# Designing a minibinder against a type 1 fimbrial protein

The target is a type 1 fimbrial protein from Enterobacterales.

Target sequence: MNVFLKITSIAALVIGGTNIAHAAINSDVEISGNIVTHTCDVSVPQPSYDLGNFAPVAFGTSGKENAVGAKHFILSVKNCAGNLEKSGDMLSVQVYETGTTNGADPSNFYGADNGTNAGITLTMSGGVPTGGTSVSPASPTYEIYKAVKDTDPITGKVWPIVVTAAMKAVAVPTPGAVKANLRFTMAE

Starting binder sequence: MEEILEQMIKLFREDVKGKSKEKQLEAYRLKYKVFREFLENEGVSEESIEELLQRFREAVEEIIAENN

Backbone model:
């Protein structure tokens, strides 16, 4: 009894065999959000970076010796509000591919290789780890700040993180385009 | 390295708008640490690191003076 009444009030047709979502009598919309203990914005200075053009020999004898075309930019973690809950909690960013993944080495390189055997590497610095830290699809999280107390406020704080992007190969590369579409976001 | 220096100065200027002098100095210390760590990681000579950090400090001092 209750199942029949609920089905008639939902846009899904209970009576007709197969249902087509495009022609519902009613329309249902899910509206959702999250309440969190802290938020920050993540921004970059430019929407694109051109690493340049390189011959295969620039990558080294095996193709794996050299990263080429390094460009540096500051990732800004800013407009923070709220707090970290517990001492030792990490404020982190995550970098993931929004475009085509690397066919030659999808765990270590961002971006499509387009048959080149090459991809985009990232190194980040200025956060919790000292020195440059490799960031990859397999290890996409970079730690920015470690809470030093419970209820550690981050409102109004700004963290500059230096990102270095370069091309690297898994074998002697062949000519072609190497392109990554990246999203930098706060890790949950 | 000139690009990162310029970007760090720009970020500092944006960061400190409307903040107290104490908060401006806090922002400087963090950016100084980040800039130095980056330069060390890139293998920049100590002489060049000191020169670039001096230029950063001078720009920061001007910005703080403008805001106070």
């Amino acid at each position: 009894m209750n199942v029949f009444l609920k089905i008639t009030s939902i846009a899904a047709l209970v009576i007709g065999g197969t249902n087509i979502a495009h022609a519902a009598i009613n329309s249902d919309v899910e509206i959702s959000g999250n309440i969190v203990t802290h938020t920050c914005d993540v921004s970059v200075p430019q929407p694109s970076y051109d690493l340049g053009n390189f011959a295969p020999v620039a990558f080294g004898t095996s193709g794996k010796e050299n990263a080429v075309g390094a460009k540096h930019f500051i990732l800004s973690v800013k407009n923070c509000a709220g707090n970290l809950e517990k001492s030792g909690d990490m404020l982190s960013v995550q970098v993931y591919e929004t475009g085509t993944t690397n066919g030659a080495d999808p765990s270590n390189f961002y971006g499509a290789d387009n048959g080149t055997n090459a991809g985009i590497t990232l190194t980040m610095s200025g956060g919790v780890p000292t020195g440059g830290t490799s960031v990859s699809p397999a290890s996409p999280t970079y730690e920015i700040y470690k809470a030093v107390k419970d209820t550690d406020p981050i409102t109004g704080k700004v963290w500059p993180i230096v990102v270095t992007a370069a091309m690297k190969a898994v074998a002697v590369p062949t000519p072609g385009a190497v392109k990554a579409n990246l999203r930098f976001t706060m890790a949950e | 390295m000139e690009e990162i220096l310029e970007q760090m100065i720009k970020l500092f200027r944006e960061d400190v708008k409307g903040k107290s002098k104490e908060k401006q100095l806090e922002a400087y210390r963090l950016k100084y640490k980040v800039f130095r760590e980056f330069l060390e990681n890139e293998g920049v000579s100590e002489e060049s690191i000191e020169e670039l950090l001096q230029r950063f400090r001078e720009a920061v001092e001007e910005i703080i003076a403008e805001n106070n």

All structures and outcomes here come from computed models of the interface, and no affinity has been measured.

## The binder's two helices

Following E37L, in helix 2 of the binder, the complex is predicted to be less stable than with the starting design, our first reference. The mutation trades a negative charge for a hydrophobic branch. Neither sequence settles into a reliable position on the target, so no contact can account for the decline.

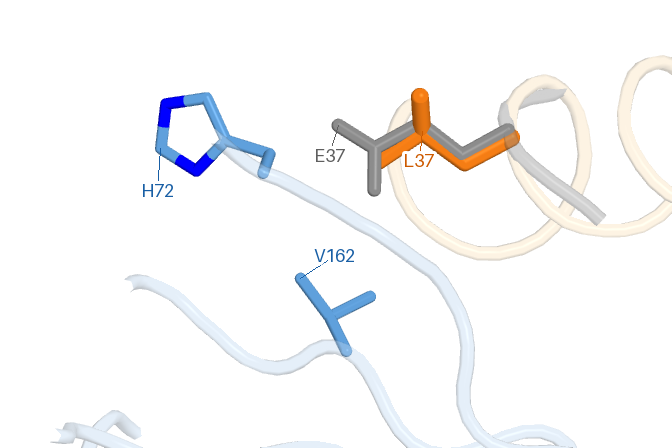
E37L near target H72 and V162, with the old binder superimposed on the new pose, the old side chain in gray, the new one in orange and target residues in blue. Throughout, dashed lines are the polar contacts of just the one model drawn; some don't hold up in repeat predictions, and the text doesn't count them.

Scoring of L11Q, in helix 1, places it about level with the reference in predicted binding. L11 has no dependable contacts to compare, whereas Q11 rests against target G126 and uses its amide to hydrogen bond with the backbone of target P160. These contacts bring no clear advantage, and the mutation is not kept.

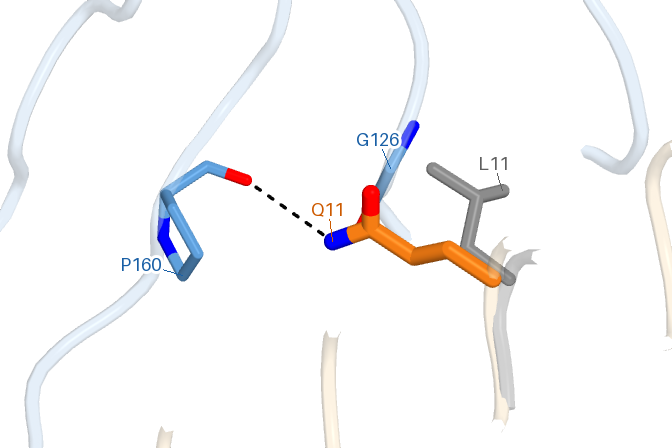
L11Q beside target G126 and P160, with the old binder superimposed on the new pose.

Introducing L30K into helix 2 decreases the binder's predicted affinity. Lysine puts a flexible, charged side chain in place of a hydrophobic one, which could cost packing within the binder or against the target. With both poses uncertain, this remains a conjecture.

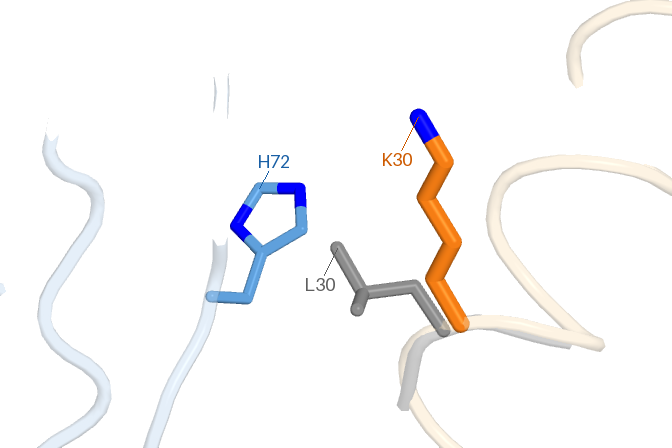
L30K near target H72, with the old binder overlaid on the new pose.

Against the target, V34Y makes for a worse binder in the model. This helix 2 position goes from a compact side chain to a large aromatic ring bearing a hydroxyl. The added bulk yields no convincing placement, and the structures leave the cause open.

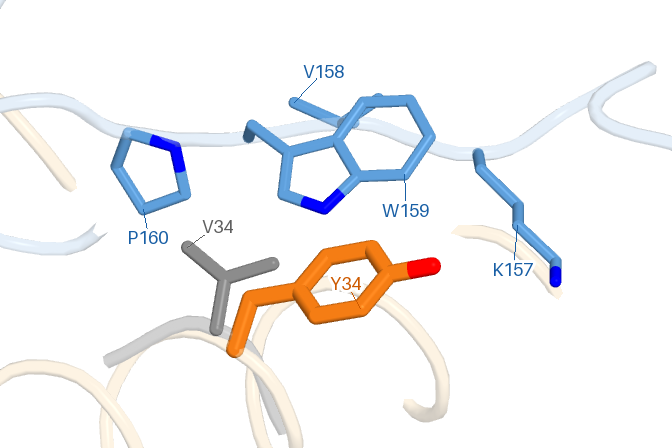
V34Y with target K157, V158, W159 and P160, the old binder overlaid on the new pose.

With D15F in helix 1 and E37Y in helix 2, the modelled complex is less stable. Both mutations exchange an acid for an aromatic ring. The binder's position stays unresolved, and the loss cannot be assigned to either one.

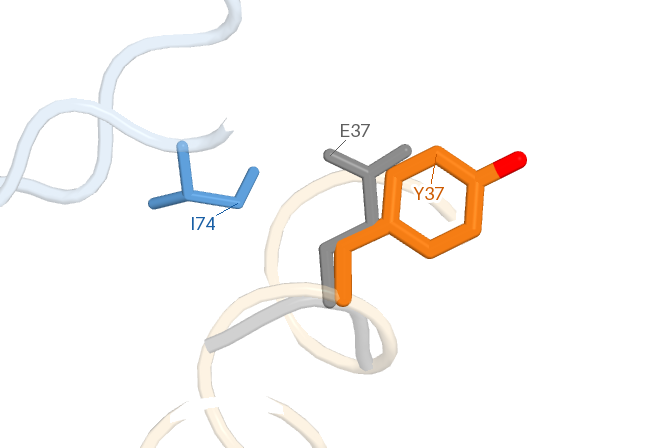
E37Y near target I74, with the old binder superimposed on the new pose.

F38I, in helix 2, scores below the reference in predicted binding. Isoleucine preserves hydrophobicity but replaces a flat ring with a shorter, branched shape. Again, there are no trustworthy contacts to explain the result.

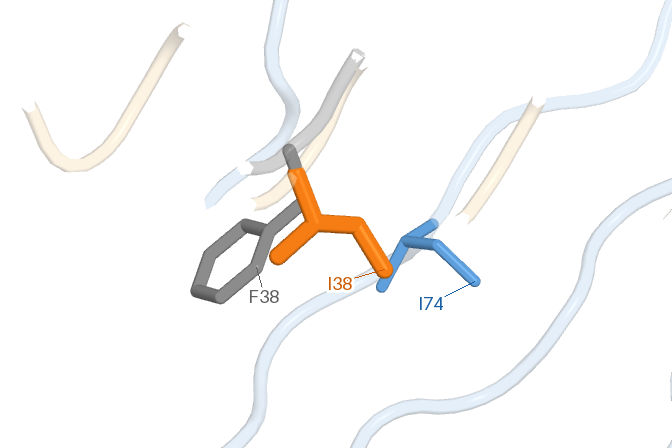
F38I near target I74, with the old binder overlaid on the new pose.

Introducing F38S at the same position leaves predicted affinity essentially unchanged, and the reference stays. Small, polar serine is the more drastic substitution, yet it fares better than isoleucine. Since none of these binders docks reliably, the comparison says little about what position 38 needs.

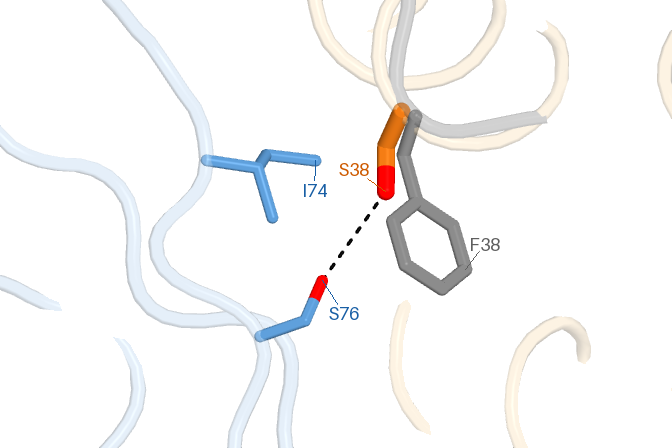
F38S near target I74 and S76, with the old binder superimposed on the new pose.

Together, E3N and I4T make for a worse predicted binder. They remove a charge and a hydrophobic side chain from the beginning of helix 1. Both new residues generally favor helices less than those they replace, but no defined interface emerges to offer an explanation. The starting design remains the reference.

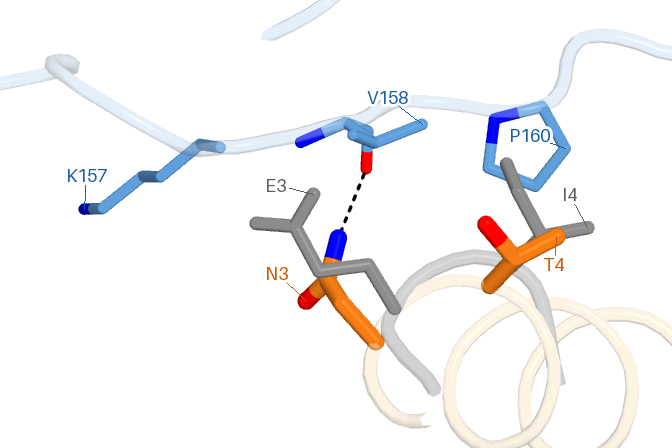
E3N and I4T with target K157, V158 and P160, the old binder overlaid on the new pose.

## The surface around target P160 and V162

Following K31F, in helix 2, the complex is predicted to be far more stable. The binder now takes up a defined position, with F31 lying against P160 in a target strand. Aromatic rings stack well on proline, and this pairing probably supplies an anchor that the flexible, charged lysine cannot. In this pose, binder L11, V34 and F38 also meet the target. The K31F variant becomes the reference.

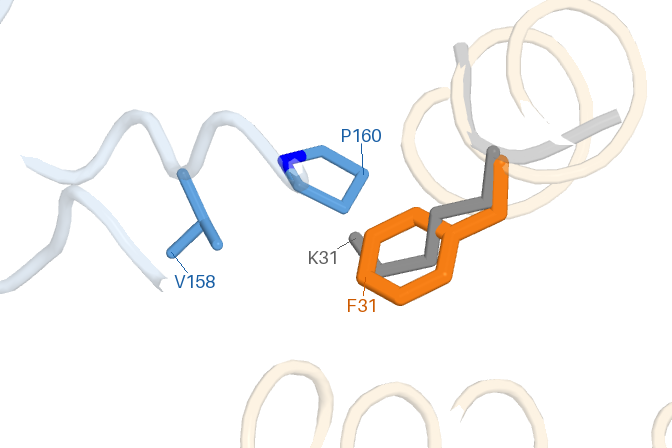
K31F beside target V158 and P160.

Scoring of L11I with F38V places the variant far below the new reference in predicted binding. Binder L11 lies against target S76 and P160; I11 retains S76 but exchanges P160 for I74. Binder F38 spans target H72 and V162, whereas the shorter V38 reaches only V162. New contacts from binder M1 and E42 to target H72, and from binder I4 to target I74, do not compensate. The missing ring is a plausible cause, although this variant cannot separate the two mutations.

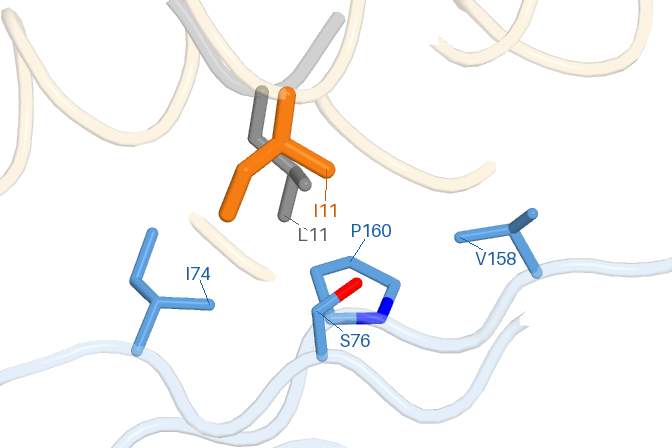
L11I with target I74, S76, V158 and P160.

Introducing F38I alone, this time alongside F31, greatly decreases predicted affinity. The contacts of F38 with target H72 and V162 give way to an uncertain pose. Hydrophobicity is evidently insufficient here: bridging those strand residues seems to call for the length and flat face of phenylalanine. Serine's earlier neutrality does not contradict this, because that reference had no settled interface to lose.

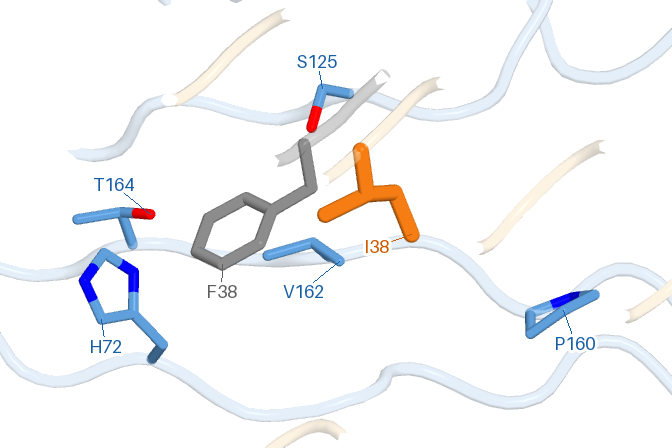
F38I with target H72, S125, P160, V162 and T164.

Against the target, V34N makes for a far worse predicted binder. Binder V34 nestles against target G126 and P160, but with N34 the model no longer places the binder reliably. A glycine and a proline ring offer a largely nonpolar surface, so burying an amide there probably sheds water without adequate hydrogen bonds in return. K31F remains the reference.

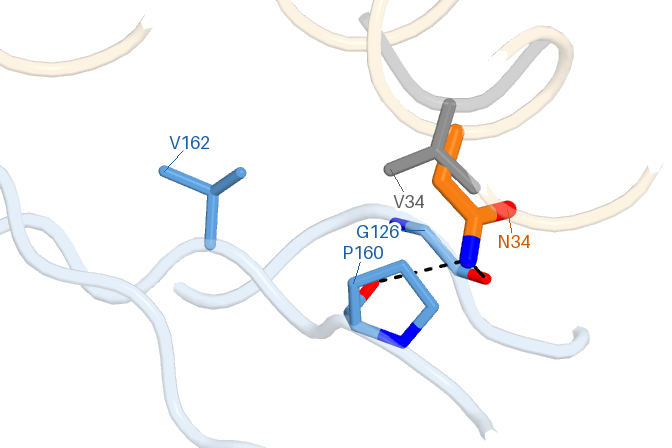
V34N with target G126, P160 and V162.

## The target's glycine-containing loops

Following K19R, in the loop between the binder's helices, the complex is predicted to be less stable. Lysine and arginine are both positively charged, and both hydrogen bond to the backbone of target G156. The contacts therefore do not explain the loss, and the mutation is dropped.

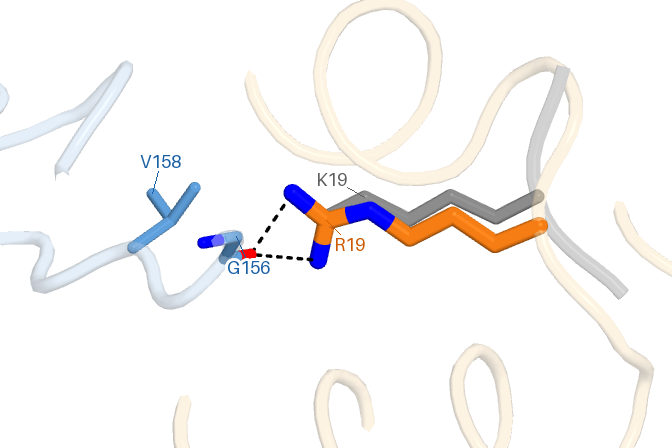
K19R beside target G156 and V158.

N41L, farther along helix 2, scores above the reference in predicted binding. Binder N41 touches target G131, while L41 covers both G131 and G132. Glycines leave the loop backbone exposed, and leucine may lie against it at a lower cost in displaced water than an amide pays. Binder E42 also gains packing and a hydrogen bond with target H72, which may contribute. N41L joins K31F in the reference.

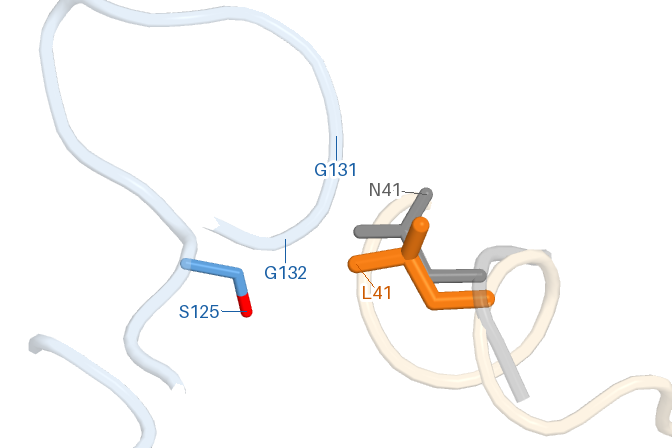
N41L with target S125, G131 and G132.

Introducing K19L together with K23E increases predicted affinity. At binder position 19, a hydrogen bond to the backbone of target G156 is replaced by leucine packing on that residue. Early in helix 2, K23 has no consistent partner, whereas E23 also rests against G156.

Helix 1 adjusts as well. Binder L11 moves from target S76 and P160 to I74, and binder I4 loses target F73. Binder D15 gains a hydrogen bond to target S76 and a salt bridge with target K78. Removing two positive charges and adding a negative one may ease the approach to K78, but neither mutation can be credited alone. Both are carried into the reference.

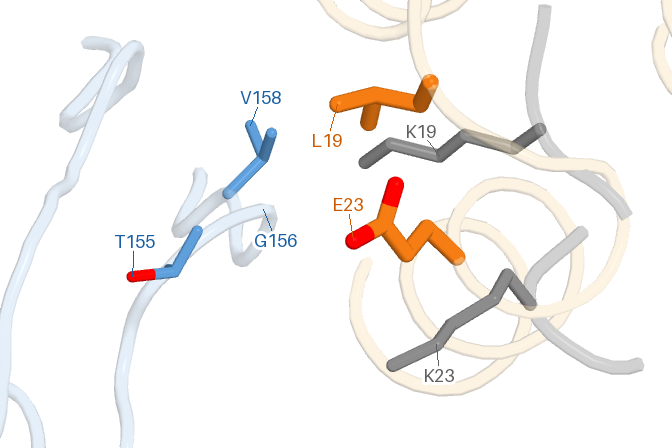
K19L and K23E with target T155, G156 and V158.

## The middle of helix 2

Against the target, V34A with E37L makes for a binder of about the same predicted strength. A34 keeps the contact with target P160 but loses G126. Binder E37 hydrogen bonds to the backbone of target G126 and G131, whereas L37 cannot and instead lies against target S125 and V162.

The pose shifts, bringing binder F38 onto target F73 and I74, and binder L41 onto target H72. Meanwhile, binder I4 leaves H72, and binder Q7 loses its packing and backbone hydrogen bond with I74. Gains on helix 2 appear to offset the losses, and the reference is retained.

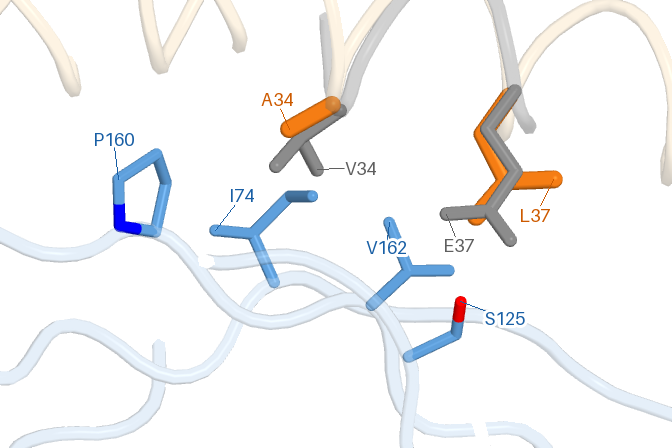
V34A and E37L with target I74, S125, P160 and V162, the old binder superimposed on the new pose.

Following V34A alone, the modelled complex is about as stable as the reference. Alanine again touches only target P160, and the pose again shifts, with the same losses at binder I4 and Q7. Binder E37 gains a hydrogen bond to target S125 and packing on V162, while binder F38 reaches target I74. Shortening position 34 is thus enough to move the binder, and E37L adds no clear benefit or penalty in this setting. V34A is not kept.

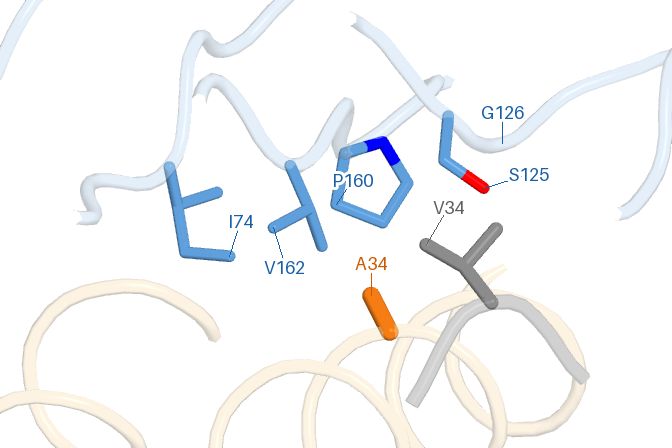
V34A with target I74, S125, G126, P160 and V162.

## The complete interface

The best design overall carries K19L, K23E, K31F and N41L. It is predicted to bind far better than the starting design, and its interface is modelled with confidence.

Final binder sequence: MEEILEQMIKLFREDVKGLSKEEQLEAYRLFYKVFREFLELEGVSEESIEELLQRFREAVEEIIAENN

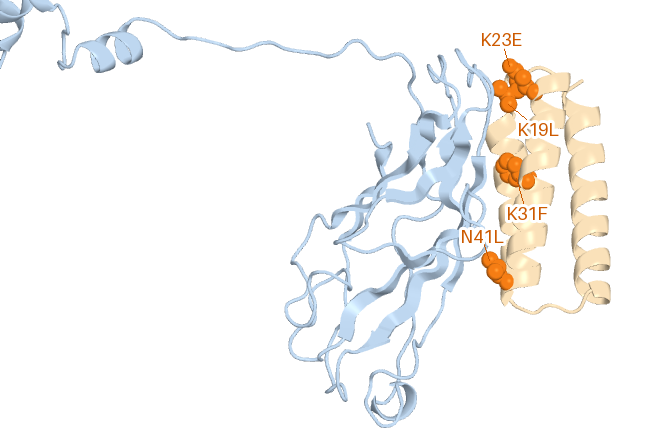
The whole final complex, with the target in pale blue, the binder in pale orange and side chains that differ from the start as orange spheres.

The predictions favor a hydrophobic face on helix 2. Its best-supported anchors are two aromatic rings: binder F31 on target V158 and P160, and binder F38 across target H72 and V162. Binder L30 adds cover over target W159 and P160. Position 34 suits a small nonpolar residue, either valine or alanine, and position 41 favors leucine against the target's G131 loop. At position 37, glutamate provides backbone hydrogen bonds, although leucine is tolerated alongside A34.

Around this core, the models favor binder L19 and E23 as a pair against target G156. Binder Q7, M8 and L11 gather on target I74, binder D15 complements target S76 and K78, and binder I4 and E42 meet target H72. Their individual contributions are less certain.

The predictions argue against lysine at binder position 31, a polar amide at 34, a shorter branched side chain at 38 and arginine at 19. Above all, they favor well-fitted nonpolar side chains over the target's P160 and V162, with polar and charged partners around that patch.